# Editing a minibinder against a KOW domain-containing protein

The target was a KOW domain-containing protein from Lentisphaerota.

Target sequence: MQTKYHVKKGDSVTVLSGNWKGEEAKILAVLKKKDRVVLELKNLTQEKQDKLGRRTVRKSNTHPNGGLVERAVSTHVSNVAKKAE

Starting binder: SDDDEEELEALREHIKRRIRERLVAAGLSEELIKKYEARFDNVFDKWMAAILSGDDDEYMEYVNLMLFEFGEEIEEAVREKLASQ

In silico complex, binder last:
Amino acid sequence: MQTKYHVKKGDSVTVLSGNWKGEEAKILAVLKKKDRVVLELKNLTQEKQDKLGRRTVRKSNTHPNGGLVERAVSTHVSNVAKKAE
Amino acid sequence: SDDDEEELEALREHIKRRIRERLVAAGLSEELIKKYEARFDNVFDKWMAAILSGDDDEYMEYVNLMLFEFGEEIEEAVREKLASQ
């Protein structure tokens, strides 16, 4: 059975657009009815955190490489590109 | 759509379990842990509803940020508790 999408659960991807553009992520889920994925952001850069976190992350950078399950974001499947291994 | 809802509910339970584990390990009171769990469910409800509606990309990014901000709040609470020990 062929897959519908260029990515699957567990893949490492790069976000191509939106607020998280340029971030590395791991696919946590593929939502087939909505053509969306749920991503776990891996390495949110300080520059991006400052731009996004007007109220949130500005004064604290406690975990440079994750540890937060709540770093989940959802975007359309077309907004991610599978990373070369 | 019921497959997507089922996947999202499984994700809710997974993240909520990890949140509890992290808060318990840090030594937060059961009363405060339950408050964080209830707040997580509220944020997750909004996030999931935005995914399932699929009709407002700007709102989707807003709730992506809301869930991200909640995660940072959890990490800050853990950090503060551990620093007080």

All structures and binding outcomes were estimated by computation, and none was measured.

## Trial 1: phenylalanine 68 to isoleucine, arginine 79 to glutamate

In binder helix 3, Phe68 packed against target Leu44 and Arg71, while Arg79 grazed Thr62. Predicted affinity was essentially unchanged, and the starting design remained the baseline. Ile68 met target Trp20, Arg71 and Val73, apparently trading one packing arrangement for another, and Glu79 stayed peripheral.

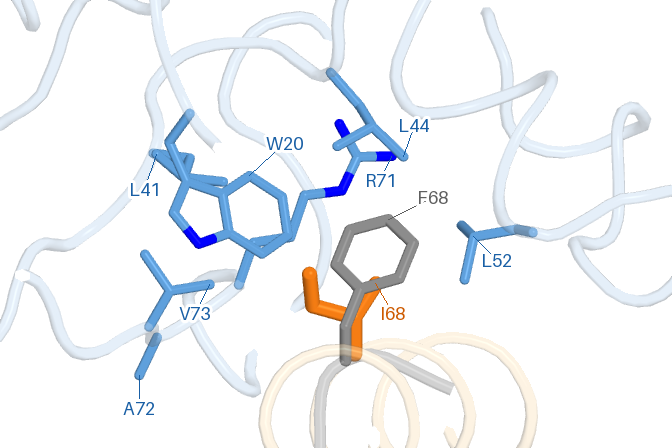
Phenylalanine 68 to isoleucine near target Trp20, Arg71 and Val73, with the old side chain gray, the new one orange and target residues blue. Only one of the repeated predictions is pictured each time, with dashes for its possible hydrogen bonds; a bond that most other predictions lack is treated as absent in the text.

## Trial 2: isoleucine 19 to leucine, glutamate 61 to arginine

Binder Ile19, in helix 1, had no stable target contact, and Glu61, in helix 3, hydrogen-bonded to target Asn19. The pair was computed to be neutral and was not kept. The binder shifted, and Arg61 reached target Leu52 and the Lys51 backbone, perhaps offsetting the lost bond. Leu19 remained unengaged.

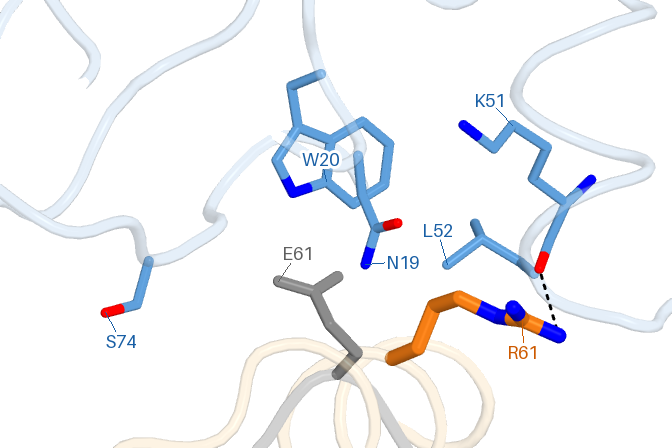
Glutamate 61 to arginine near target Asn19, Lys51 and Leu52.

## Trial 3: glutamate 72 to methionine, arginine 79 to asparagine

In binder helix 3, Glu72 lay against target Val57, and Arg79 brushed Thr62. These edits were predicted to improve binding and formed the new baseline. Met72 still contacted target Val57, plausibly a better partner for a nonpolar side chain, while Asn79 hydrogen-bonded to target His63 and the Arg58 backbone. Either edit could have been responsible.

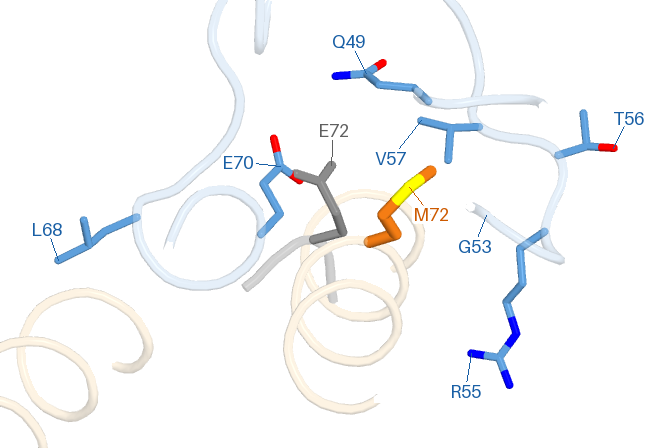
Glutamate 72 to methionine near target Gln49, Val57 and Glu70.

## Trial 4: glutamate 61 to arginine, glutamate 76 to arginine

Binder Glu61 hydrogen-bonded to target Asn19, and Glu76, also in helix 3, rested against target Arg55. The two charge reversals were predicted to impair binding and were discarded. Arg61 made only glancing contacts, and Arg76 had no steady partner, possibly because target Arg55 repelled it.

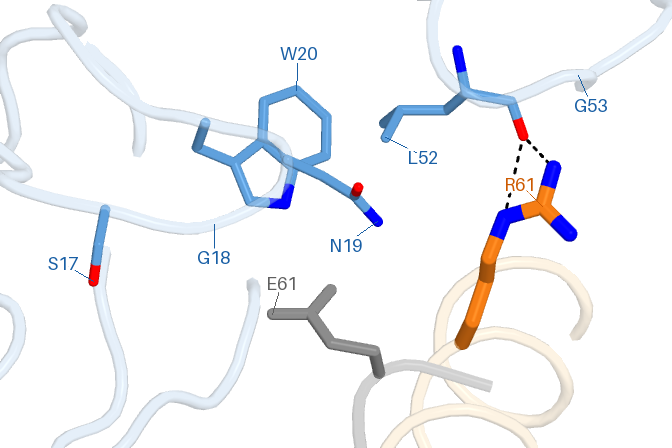
Glutamate 61 to arginine near target Asn19, Leu52 and Gly53.

## Trial 5: isoleucine 51 to tyrosine, leucine 52 to aspartate

In binder helix 2, Ile51 packed against target Ser74, and Leu52 skimmed Lys34. Predicted affinity was lower, so the baseline stood. Tyr51 hydrogen-bonded to the target backbone at Leu31, Lys33 and Lys34, and Asp52 formed a salt bridge with Lys33. However, the binder moved and lost packing on target Trp20, Leu68 and Ser74, which may have outweighed those gains.

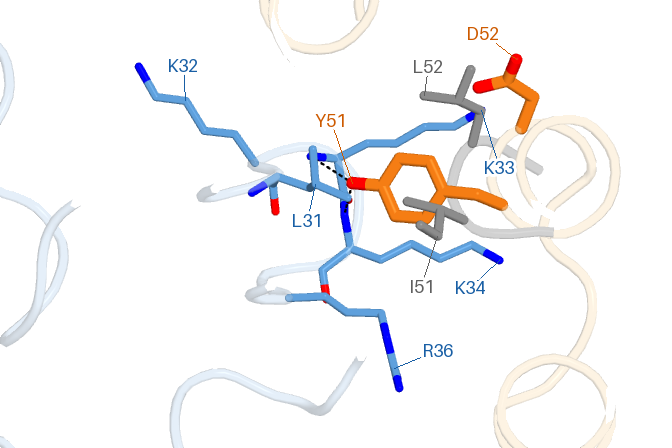
Isoleucine 51 to tyrosine and leucine 52 to aspartate near target Leu31, Lys33 and Lys34, with the old binder overlaid on the new pose.

## Trial 6: asparagine 64 to glutamine, leucine 67 to phenylalanine

In binder helix 3, Asn64 contacted target Trp20 and Val73 and hydrogen-bonded to the Ser74 backbone, while Leu67 touched target Val69. Predicted binding hardly changed, and neither edit was retained. Gln64 bonded to the target's Ala72 backbone instead, and Phe67 still met Val69, suggesting that both preserved the original roles.

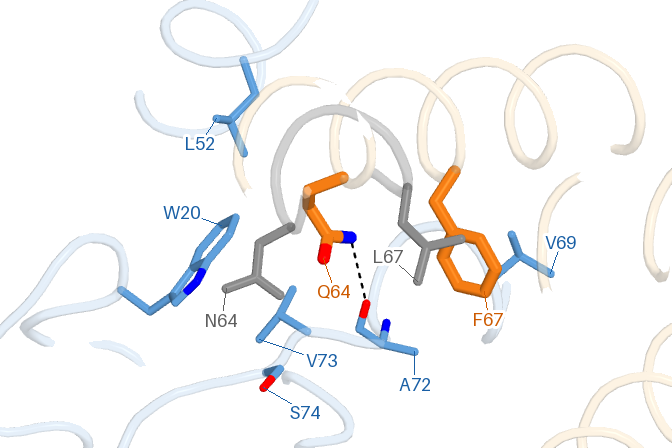
Asparagine 64 to glutamine and leucine 67 to phenylalanine near target Val69, Ala72 and Val73.

## Trial 7: isoleucine 15 to methionine

Binder Ile15, in helix 1, packed against target Leu68 and Val69. The edit was predicted to stabilize the complex and entered the baseline. Met15 kept both partners, and helix 3 gained contacts with target Gln49, Gly53 and Arg54. The flexible, unbranched side chain may have let the binder settle more closely.

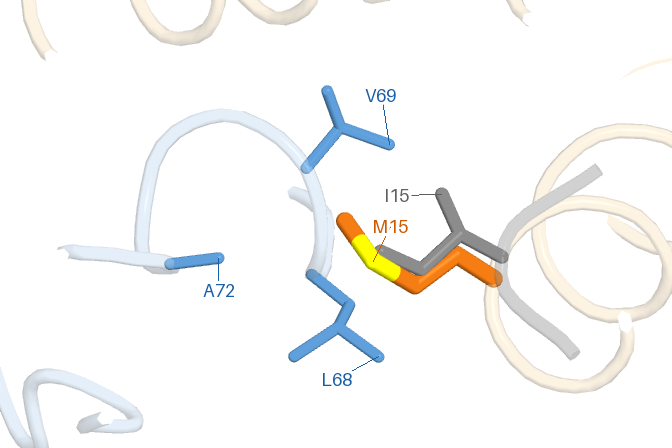
Isoleucine 15 to methionine near target Leu68 and Val69.

## Trial 8: aspartate 4 to tryptophan

Early in binder helix 1, Asp4 touched target Leu31 and Lys33 and hydrogen-bonded to the Lys32 and Lys33 backbone. The edit was computed to be unfavorable and was dropped. Trp4 retained only the Leu31 contact, while binder Glu7 and Leu8 lost theirs, suggesting that the bulky ring displaced its neighbors.

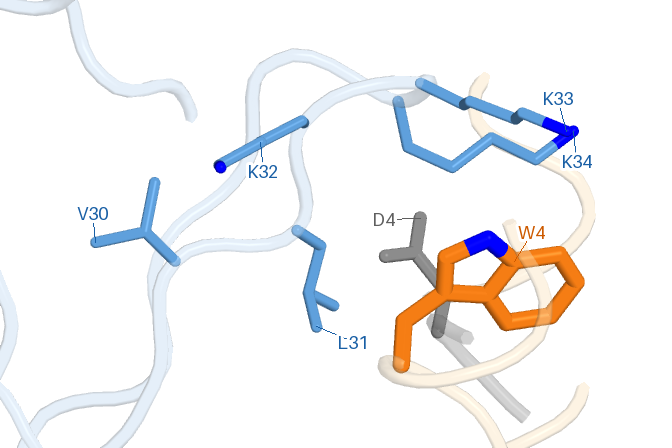
Aspartate 4 to tryptophan near target Leu31, Lys32 and Lys33.

## Trial 9: tryptophan 47 to methionine, methionine 72 to glutamate

Binder Trp47, in helix 2, covered target Val38, Val73 and Ser74, while Met72, in helix 3, contacted target Gln49, Arg55, Val57 and Glu70. Together the edits were predicted to diminish binding, and the baseline held. The binder shifted and Met47 lost steady contact. Glu72 paired with target Arg71, probably too little compensation for the lost packing.

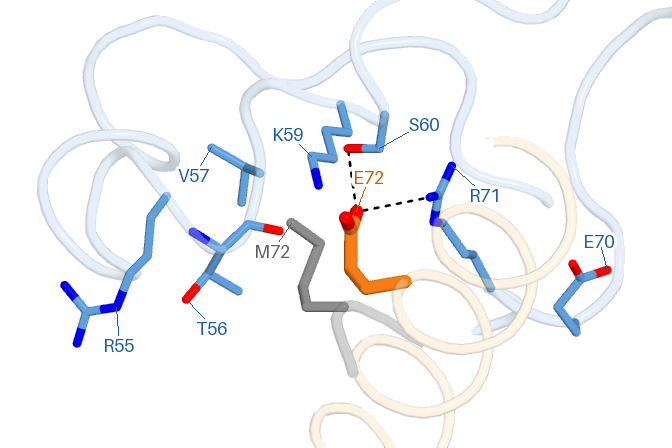
Methionine 72 to glutamate near target Thr56, Val57 and Arg71.

## Trial 10: aspartate 4 to tryptophan, methionine 60 to asparagine

Binder Asp4 bonded to the target backbone at Lys32 and Lys33, and Met60, in helix 3, lay against target Arg36 and Ser74. The pair was predicted to destabilize the complex and was rejected. Trp4 again separated binder Glu7 and Leu8 from target Leu31, and Asn60 retained only Arg36. Because Trp4 alone had been unfavorable, the effect of Asn60 was unclear.

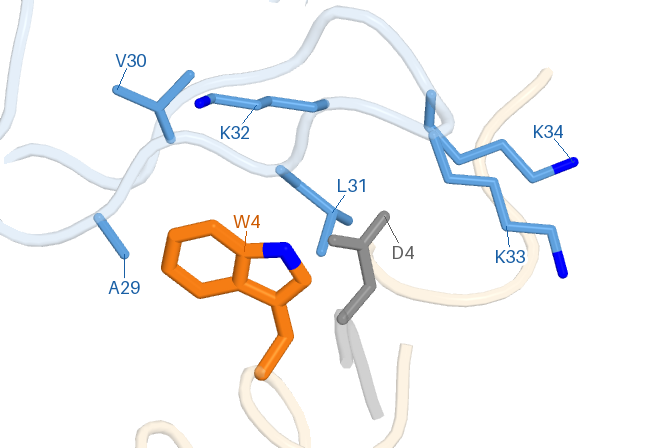
Aspartate 4 to tryptophan near target Leu31, Lys32 and Lys33.

## Trial 11: phenylalanine 68 to methionine

Binder Phe68, in helix 3, now packed against target Gln49, Leu52 and Glu70. Predicted affinity was lower with methionine, so phenylalanine stayed. Met68 contacted target Trp20, Leu44, Glu70 and Val73, while binder Glu61 lost contacts with target Trp20 and the Asn19 backbone. That disruption may have contributed, since isoleucine had been tolerated in an earlier paired edit.

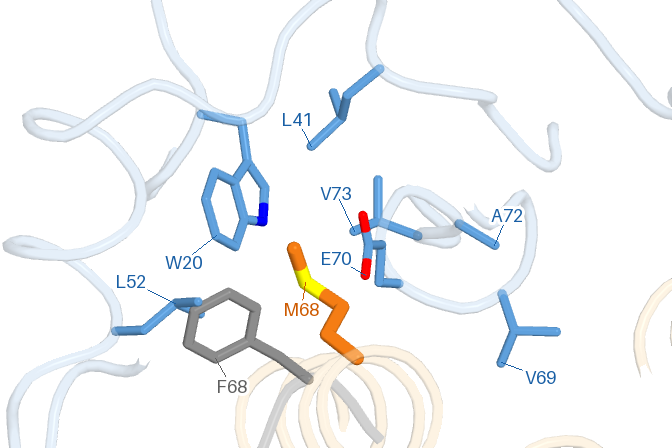
Phenylalanine 68 to methionine near target Trp20, Leu52 and Val73.

## Trial 12: phenylalanine 70 to methionine

Binder Phe70, in helix 3, only grazed target Val69. The edit was computed to be neutral and was not adopted. Met70 was equally peripheral, which probably explained the lack of effect.

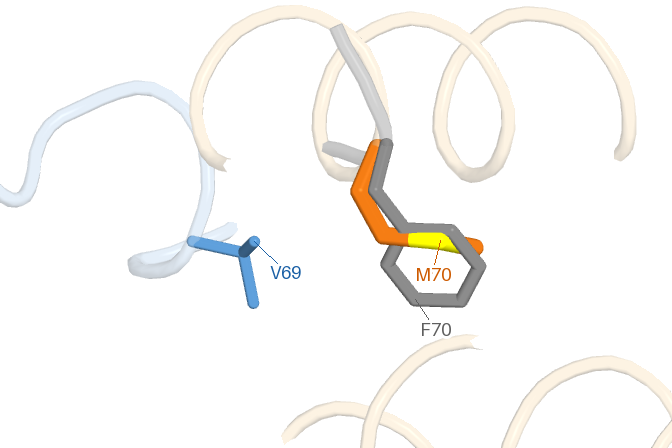
Phenylalanine 70 to methionine near target Val69.

## Trial 13: arginine 18 to glutamine, glutamate 75 to arginine

Binder Arg18, in helix 1, touched target Leu68 and lay near Arg71, while Glu75, in helix 3, sat close to target Glu70. The edits were predicted to boost binding and were carried forward. Gln18 hydrogen-bonded to the target's Leu68 backbone. Arg75 formed a salt bridge with target Glu70, packed against Val57 and bonded to Gln49 and the Asn65 backbone. Replacing two like-charge pairings with attractive contacts likely helped, although neither edit was tested alone.

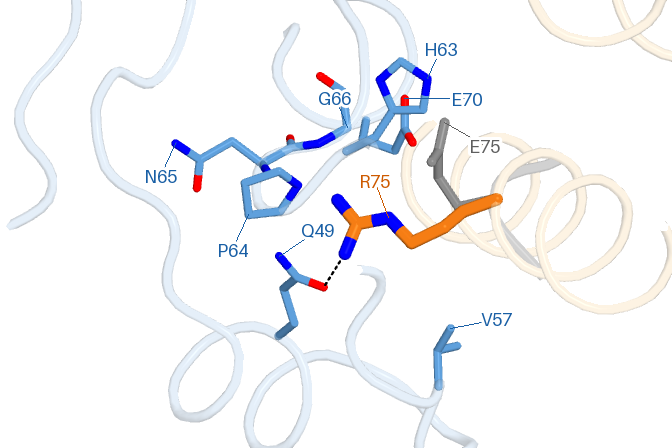
Glutamate 75 to arginine near target Gln49, Val57, Asn65 and Glu70.

## Trial 14: glutamate 7 to alanine, asparagine 64 to leucine

Binder Glu7, in helix 1, formed a salt bridge with target Lys9 and touched Ala29 and Leu31. Binder Asn64 contacted target Trp20, Val73 and the Ser74 backbone. Predicted affinity was much lower, and both edits were discarded. Ala7 lost steady contact, Leu64 could not form the side-chain hydrogen bond, and binder Trp47 left target Ala72, Val73 and Ser74. These losses probably acted together.

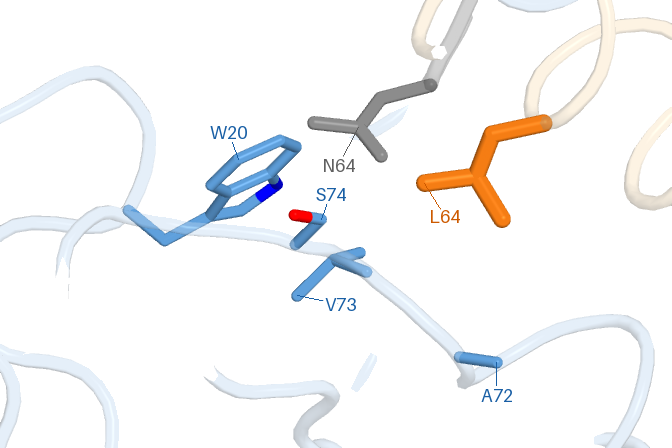
Asparagine 64 to leucine near target Trp20, Val73 and Ser74.

## Trial 15: glutamate 69 to arginine, phenylalanine 70 to glutamine

In binder helix 3, Glu69 formed a salt bridge with target Arg54, and Phe70 brushed target Val69. The pair was computed to be favorable and became the baseline. Arg69 hydrogen-bonded to the target's Leu52 backbone but placed a like charge near Arg54, while Gln70 had no stable partner. These contacts did not clearly explain the gain.

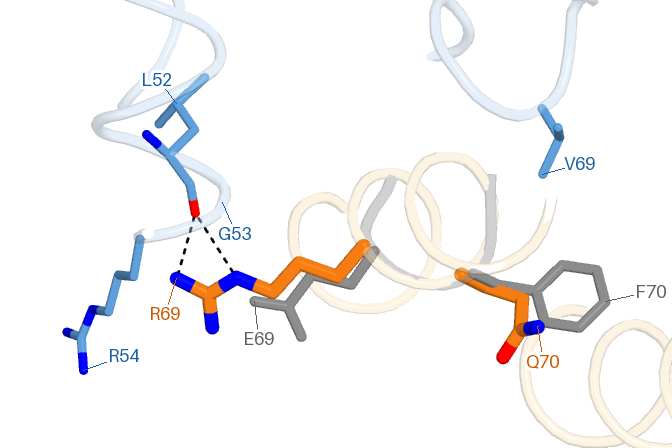
Glutamate 69 to arginine and phenylalanine 70 to glutamine near target Leu52, Arg54 and Val69.

## Trial 16: glutamate 61 to phenylalanine, asparagine 64 to histidine

Binder Glu61 hydrogen-bonded to the side chain and backbone of target Asn19, Asn64 bonded to the target's Ser74 backbone, and both touched target Trp20. The edits were predicted to impair binding severely and were rejected. In a shifted pose, Phe61 only skimmed target Ala72 and His64 was disengaged, suggesting that the rings could not replace these polar anchors.

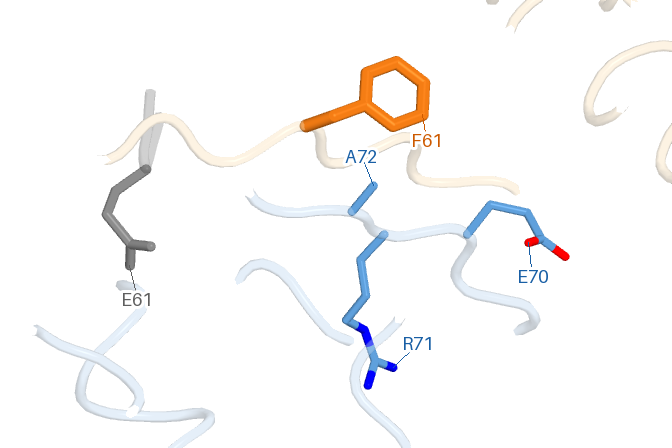
Glutamate 61 to phenylalanine near target Ala72, with the old binder overlaid on the new pose.

## Trial 17: aspartate 4 to valine, leucine 52 to serine

Binder Asp4 contacted target Leu31 and bonded to the Lys32 and Lys33 backbone, while Leu52, in helix 2, grazed target Lys34. Predicted affinity was about the same, leaving the baseline in place. Val4 made only faint contacts, and the Ser52 backbone bonded to target Lys34. Either that bond compensated, or tryptophan's bulk had mattered more than losing aspartate.

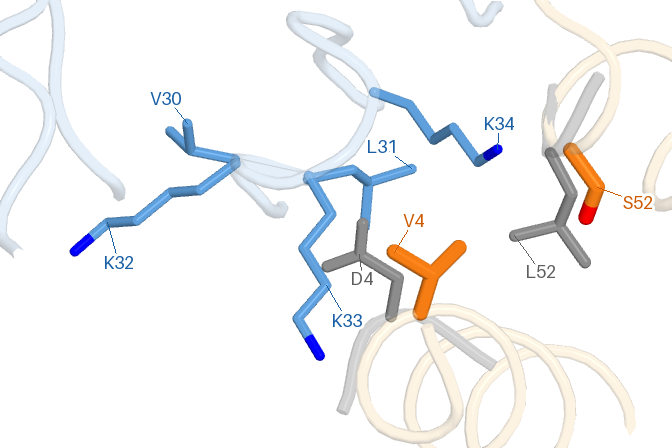
Aspartate 4 to valine and leucine 52 to serine near target Leu31, Lys33 and Lys34.

## Trial 18: isoleucine 19 to leucine, glycine 71 to tyrosine

Binder Ile19 now packed against target Val69, and Gly71, in helix 3, lightly touched target Val69 and Glu70. The pair was computed to be strongly unfavorable and was dropped. Tyr71 hydrogen-bonded to target Glu70, but binder Leu19 and Phe40 lost target Val69, and Met15 lost Leu68. Since Leu19 had been tolerated earlier, crowding by tyrosine was a plausible but unisolated cause.

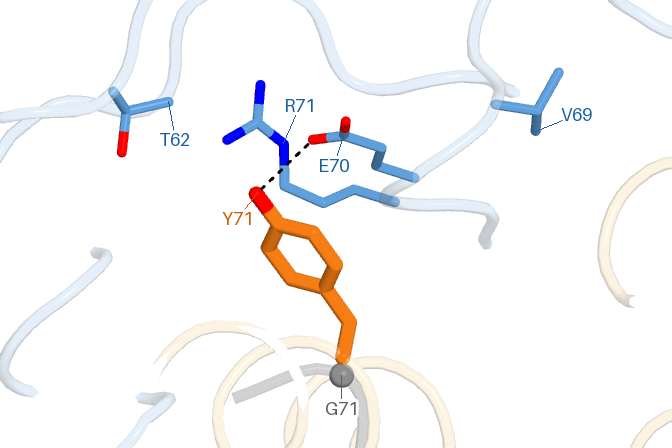
Glycine 71 to tyrosine near target Val69 and Glu70.

## Trial 19: glutamate 61 to leucine, arginine 69 to glutamine

In binder helix 3, Glu61 hydrogen-bonded to target Asn19 and touched Trp20, while Arg69 bonded to the target's Leu52 backbone. The edits were predicted to destabilize the complex greatly and were not kept. Leu61 still packed against target Asn19 and Trp20, but Gln69 had no steady contact. Losing hydrogen bonds at both positions was the likely cause.

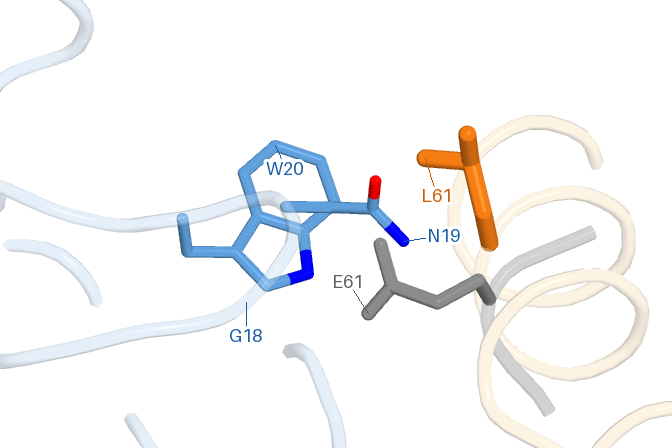
Glutamate 61 to leucine near target Asn19 and Trp20.

## Final design

The best design came from trial 15, and its predicted affinity was much higher than that of the starting binder. It carried Met15, Gln18, Arg69, Gln70, Met72, Arg75 and Asn79.

Final sequence: SDDDEEELEALREHMKRQIRERLVAAGLSEELIKKYEARFDNVFDKWMAAILSGDDDEYMEYVNLMLFRQGMEIREAVNEKLASQ

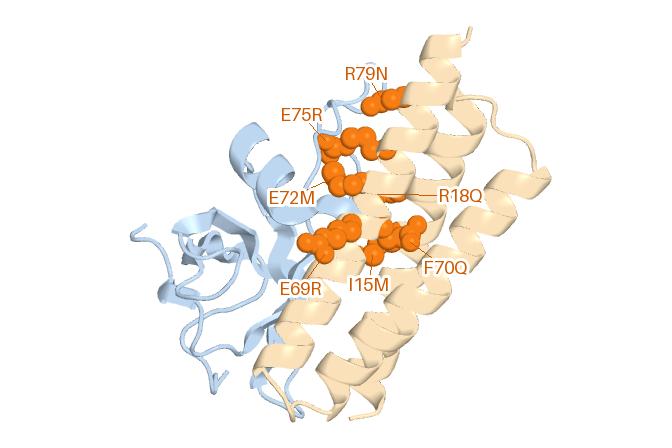
The final complex, with the target pale blue, the binder pale orange and side chains that differ from the start as orange spheres.

## What the predictions favored

The predictions favored nonpolar packing at several sites: binder Met15, Ile19, Phe40 and Leu67 around target Leu68 and Val69, Trp47 over target Val38 and Val73, Phe68 against target Leu52, and Met72 against target Val57. Methionine at 15 was the only gain isolated to one edit.

The preferred polar contacts were binder Glu61 with target Asn19, an amide at 64 with the target backbone around Val73, Gln18 with the target's Leu68 backbone, Arg75 with target Glu70, and Asn79 with the target's Arg58 backbone. Their support came from paired edits.

The computed results argued against tryptophan at binder position 4 and methionine at 68. Less directly, they disfavored large residues at 51 and 71 and nonpolar or aromatic replacements at 61 and 64. New hydrogen bonds and salt bridges were not enough when established packing was lost.